# Shaping an antibody around a loop of LAMTOR5

An aspartate sits just after a glycine in a loop of our target, offering a negative charge beside a stretch of open backbone. The target is late endosomal/lysosomal adaptor and MAPK and MTOR activator 5 (LAMTOR5) from Brachycera flies, and the binder is an antibody Fv. All structures and binding effects here are predictions from modelled interfaces, not measurements.

Target: MEQQLEKVLAEIAARQDTVGALLANRQGLCLGTKGDIDPNVSGIGMAISEQVAKLELNATAPATICLYSGNKRCVIQKDGEITGVIFKQPTGTSATAPSN

Starting design: VH: EVQLQQSGPELVQPGASVKISCKTSGYTFTDPTIHWVKQSHGKSLEWIGGIFTMYDTPSYKQSFKDKATLTVDKSSSTAYMELNSLTSEDSAVYYCATTAFEYWGQGTLVTVSA VL: DILLTQSPAILSVSPGERVSFSCRASQSIGRFLHWFQQRINGSPRLLIEYASTLMSGIPSRFSGSGSGTDFTLTINSVESEDIADYYCQQSFDQPYTFGSGTKLEIK

Numbering runs sequentially along each chain. Binder residues carry VH or VL, and unlabelled residues are the target's. The aspartate is D36, initially hydrogen-bonded to VH H35, VL Y96 and the backbone of VH A100. Each mutant is built on the running best, at first the starting design.

## The aromatic contacts

For VH Y55K + VH T57G + VL F32L, the predicted verdict is a greatly impaired binder. Originally VH Y55 rests against N40, VH T57 hydrogen-bonds to it, and VL F32 covers A13, V19, G20 and G35. The mutant cannot be placed reliably, but leucine plausibly covers these small residues less well than a flat ring.

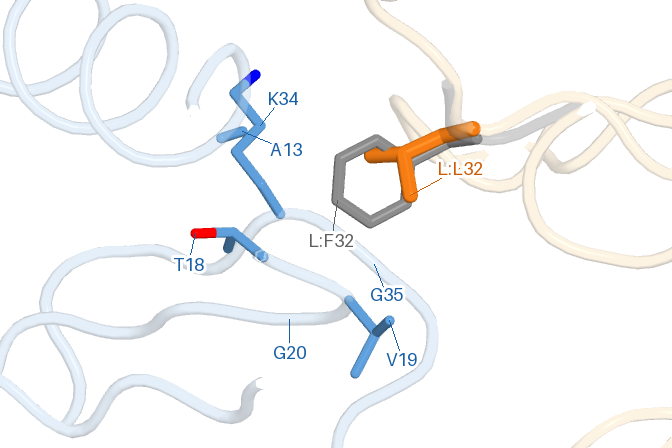
VL F32L on the earlier pose near A13, V19, G20 and G35, with the old side chain gray, the new orange and target residues blue. Dashes in these pictures mark polar contacts in a single prediction; the discussion ignores those that don't recur across predictions.

Were the binder to take on VH Y55R + VL Y50L + VL F92D, the expected result would be a large loss of binding. VL Y50 hydrogen-bonds to the V19 backbone, which leucine's side chain cannot do, while VL F92 lies against A10 and K34. No dependable pose emerges, perhaps because three rings go at once.

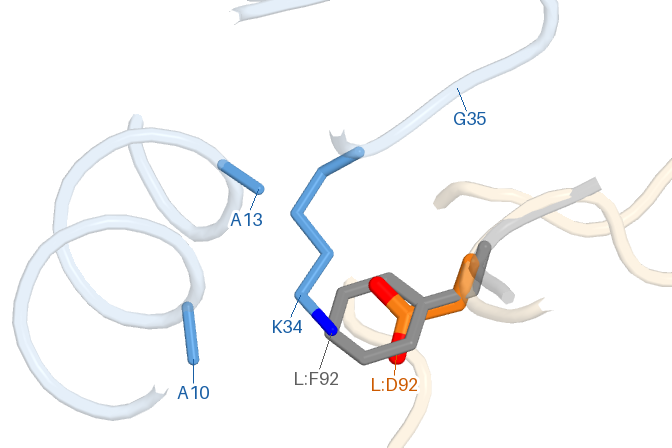
VL F92D laid onto the earlier pose beside A10, A13, K34 and G35.

The forecast is that VH F52L + VH T99R + VL D93N + VL Y96I weakens binding. The edits remove the ring against I37, D38 and P39, the salt bridge to K34, and the hydroxyl bonded to G35 and D36. Arginine also replaces a threonine that only grazes D36. The new contacts are uncertain, so blame cannot be assigned.

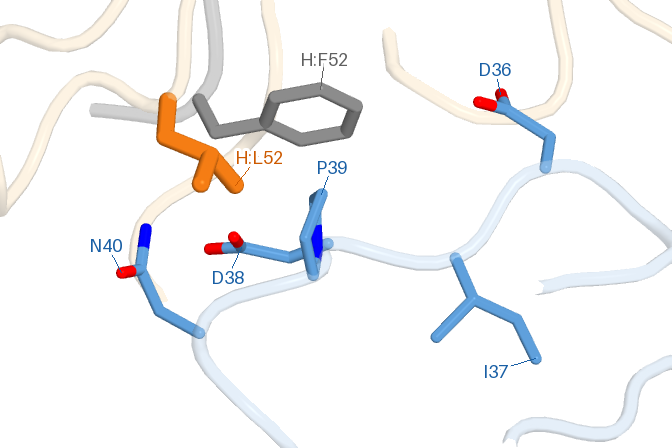
VH F52L laid onto the earlier pose along D36 to N40.

## Around G35 and D36

Carrying VL S91L + VL Y96F, the binder is predicted to bind far worse than the running best. VL S91 bonds to G35 backbone to backbone, which leucine could also do, whereas phenylalanine lacks the tyrosine hydroxyl. That loss is a possible cause, though there is no trustworthy pose to check.

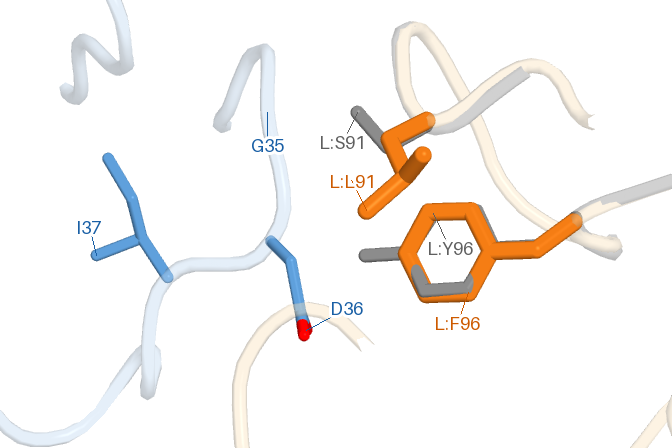
VL Y96F and VL S91L laid onto the earlier pose near G35, D36 and I37.

Relative to the running best, VH Y55H + VL R31D + VL F32S + VL F92T sharply weakens the modelled association. VL R31 loses the long side chain that meets Q16, and both VL rings become small polar groups. Placement is again unreliable, and lost nonpolar coverage is a reasonable suspect.

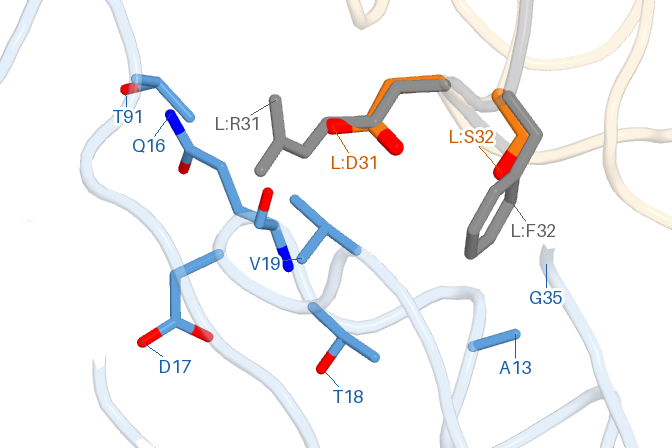
VL F32S and VL R31D laid onto the earlier pose near A13, Q16, V19 and G35.

Swapped into the running best, VH T53V + VL Y96F severely impairs predicted binding. The pose is unresolved, but VH T53 has no regular target contact to lose. Suspicion therefore falls on the missing hydroxyl at VL 96, at least in these surroundings.

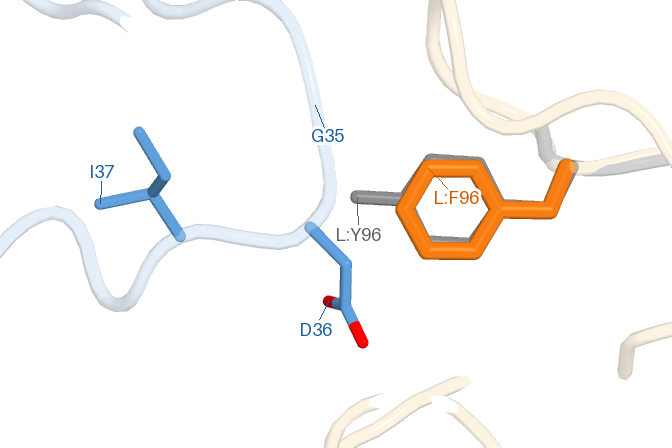
VL Y96F laid onto the earlier pose beside G35, D36 and I37.

For VL S91L + VL Q94K, the computed verdict is an improved binder, and both edits are carried forward. VL L91 keeps the backbone bond to G35, and VL 94 makes no lasting contact as either residue. VL T53 gains a hydrogen bond to the G92 backbone while VL Y50 loses its bond to V19, an exchange that does not clearly explain the gain.

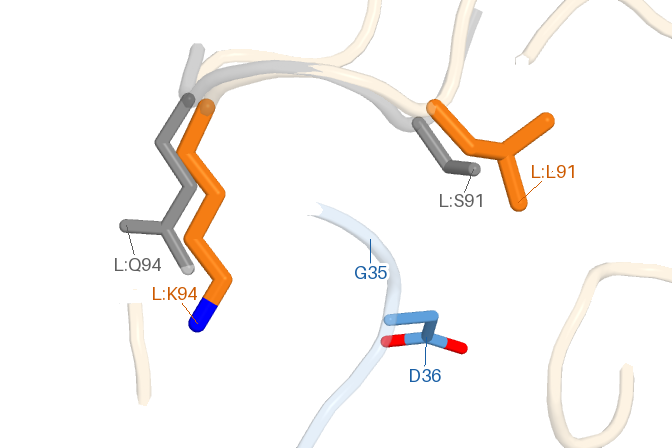
VL S91L and VL Q94K with G35 and D36.

Were the binder to adopt VL F32L + VL Y50L + VL D93H + VL Y96L, predicted binding would fall steeply. The rings facing V19, G35 and D36 become leucines, and the K34 salt bridge loses its acid. No convincing pose results, suggesting that hydrophobicity alone may not replace shape and polar pairing.

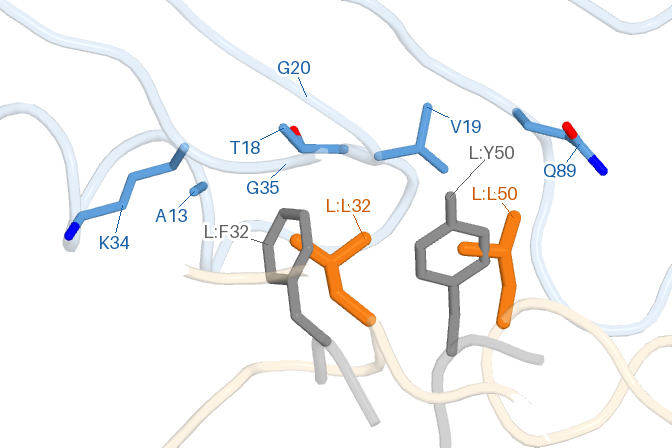
VL F32L and VL Y50L near A13, V19, G20 and G35.

The expectation is that VH T53V + VH A100G + VL G30A strengthens binding, making this the running best. VH V53 stays clear of the target, and VH G100 preserves the backbone bond to D36. The new methyl of VL A30 meets A14, a plausible but unisolated source of the gain.

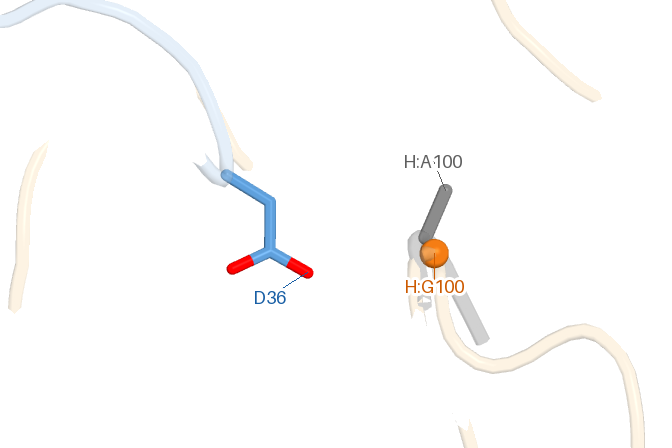
VH A100G beside D36.

Carrying VL T53D + VL L91I + VL D93Y, the binder is modelled to bind worse. VL D53 keeps the G92 bond and touches T91. VL I91 restores a G35 backbone bond that had faded, and VL Y50 regains its V19 bond. However, VL Y93 only brushes E6 and K34, so losing the salt bridge may outweigh both these gains and the relief of repulsion from E6.

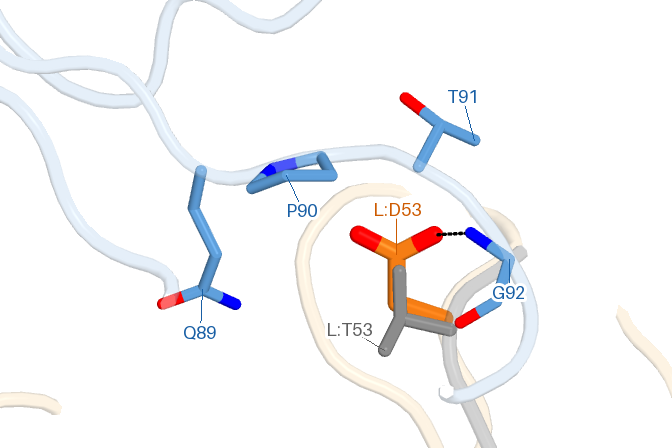
VL T53D near Q89, P90, T91 and G92.

Relative to the running best, VH T33S + VL S52T + VL L91N + VL Y96F strengthens the predicted association, and all four edits are kept. VL F96 still lies against D36 but gives up its hydrogen bonds, as does the VH G100 backbone. Meanwhile VH S33 gains a bond to D36, VH F52 settles against it, and VH T57 bonds to D38. VL 52 and VL 91 make little contact.

VL Y96F appeared in two poor mutants earlier. Here VH S33 may compensate by giving the carboxylate another hydroxyl partner.

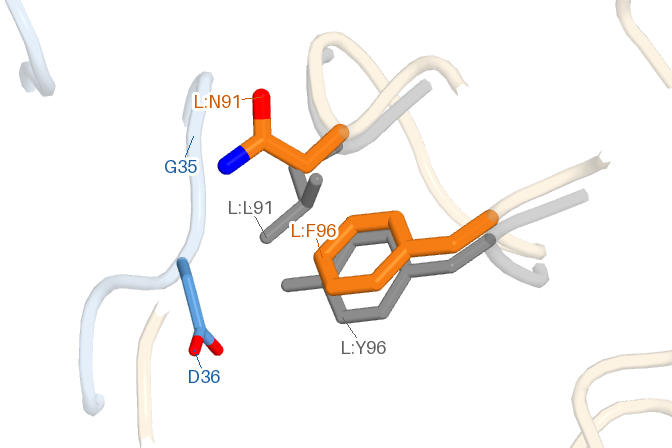
VL Y96F and VL L91N beside G35 and D36.

## The helix edge and the loop's flanks

Swapped in, VL R31E + VL Y50F + VL N91T + VL F96W greatly impairs computed binding. VL R31 by now donates hydrogen bonds to the A14 and R15 backbone, which glutamate cannot do. VL F50 still touches V19, VL T91 stays marginal, and VL W96 spreads over G35 and D36. The arginine is the clearest loss.

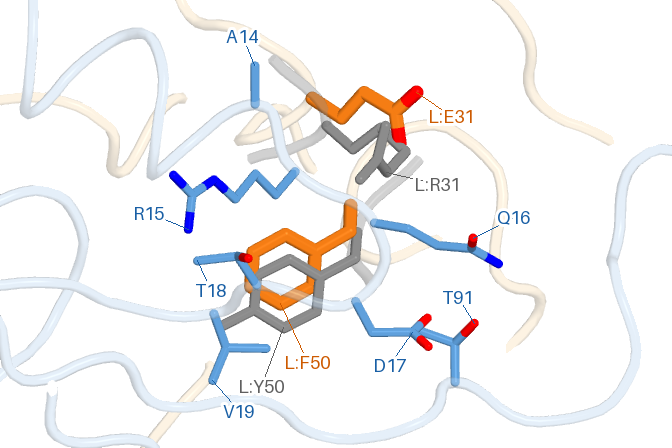
VL Y50F and VL R31E near A14, R15, Q16 and V19.

For VH S33N + VH F52Y + VL T53D, the predicted verdict is a roughly equivalent binder, so the running best stands. VH N33 drops the bond to D36, but VH Y52 supplies one while keeping the ring's contacts. VL D53 hardly reaches T91. One donor seems to stand in for another.

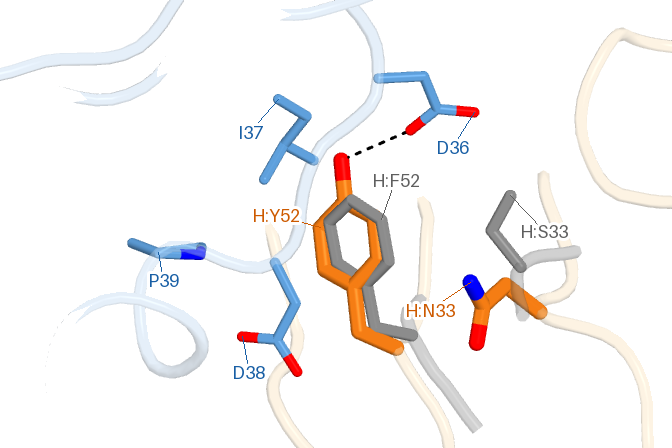
VH F52Y and VH S33N along D36, I37, D38 and P39.

Were the binder to take on VH S33R + VL F32R, a large loss of binding would be expected. VH R33 forms a salt bridge with D36, and VL R32 bonds to the backbone of A13, T18 and V19. Yet the pose moves, the ring's cover of V19 and G35 goes, and VH T57 releases D38 and P39. Attractive new bonds apparently cannot repay the disturbed fit.

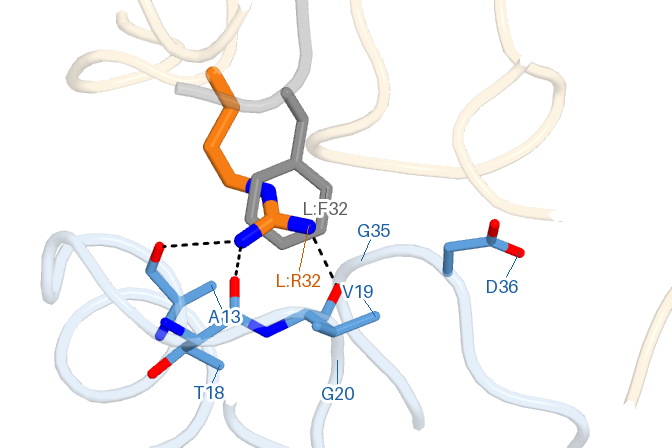
VL F32R among A13, T18, V19 and G35.

The prediction is that VH F52M + VH G100S + VL A30P + VL D93V weakens binding greatly. VL P30 still meets A14 and VH S100 remains peripheral. But VH M52 retains only D38, and VL V93 touches K34 without pairing with its charge. The binder shifts, breaking the bond from VH S33 to D36, perhaps because a flexible methionine braces the loop less well.

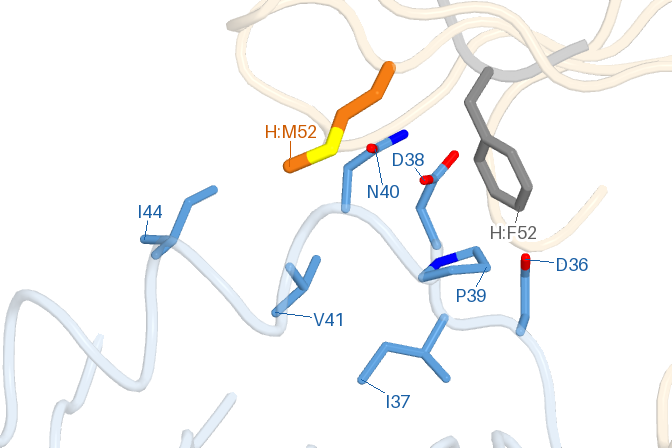
VH F52M along D36 to N40.

Carrying VH S33Y + VH H35R + VH Y55T + VL R31M, the binder is predicted to bind far worse. VH Y33 bonds to the D38 backbone instead of D36, and VH R35 forms a salt bridge with D36. VH T55 loses N40 and I44, while VL M31 loses the A14 and R15 backbone. The pose shifts and VH F52 leaves D36 and I37, possibly through crowding.

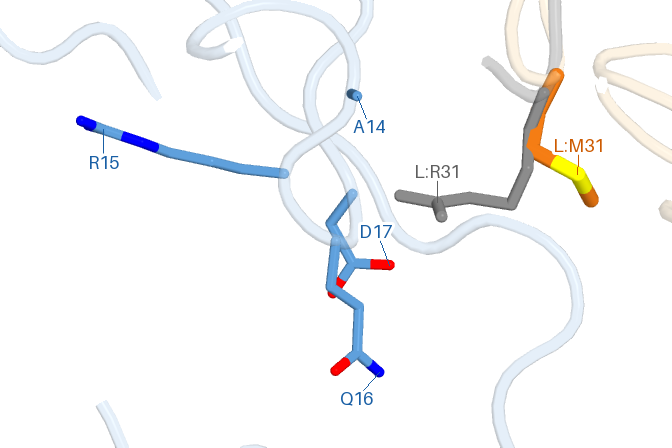
VL R31M near A14, R15, Q16 and D17.

## What the site asks for

The overall best carries VH T33S + VH T53V + VH A100G + VL G30A + VL S52T + VL S91N + VL Q94K + VL Y96F. It is predicted to bind far better than the start, with moderate confidence in its interface.

Final design: VH: EVQLQQSGPELVQPGASVKISCKTSGYTFTDPSIHWVKQSHGKSLEWIGGIFVMYDTPSYKQSFKDKATLTVDKSSSTAYMELNSLTSEDSAVYYCATTGFEYWGQGTLVTVSA VL: DILLTQSPAILSVSPGERVSFSCRASQSIARFLHWFQQRINGSPRLLIEYATTLMSGIPSRFSGSGSGTDFTLTINSVESEDIADYYCQQNFDKPFTFGSGTKLEIK

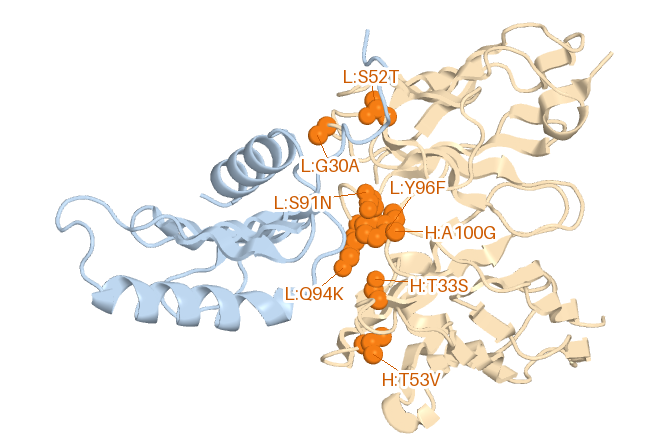
The final complex, with the target pale blue, the binder pale orange and side chains changed from the start as orange spheres.

Because edits always came in groups, individual preferences are inferences. At D36, the predictions favor neutral hydrogen-bond donors such as VH S33 and VH H35, flanked by rings at VH 52 and VL 96. VL F96 fares well when another hydroxyl serves the aspartate. Further along, they favor VH T57 bonding to D38 and N40, and VH Y55 against N40 and I44.

Across A10, A13, V19 and G35, the predictions favor aromatic cover from VL F32, VL Y50 and VL F92. They also favor a small nonpolar VL A30 at A14, VL R31 bonding to the backbone at the helix end, and VL D93 pairing with K34 despite nearby E6. They disfavor trading rings for aliphatic or charged side chains, removing that arginine or aspartate, and forcing arginine against D36, where even a new salt bridge comes with a poorer fit.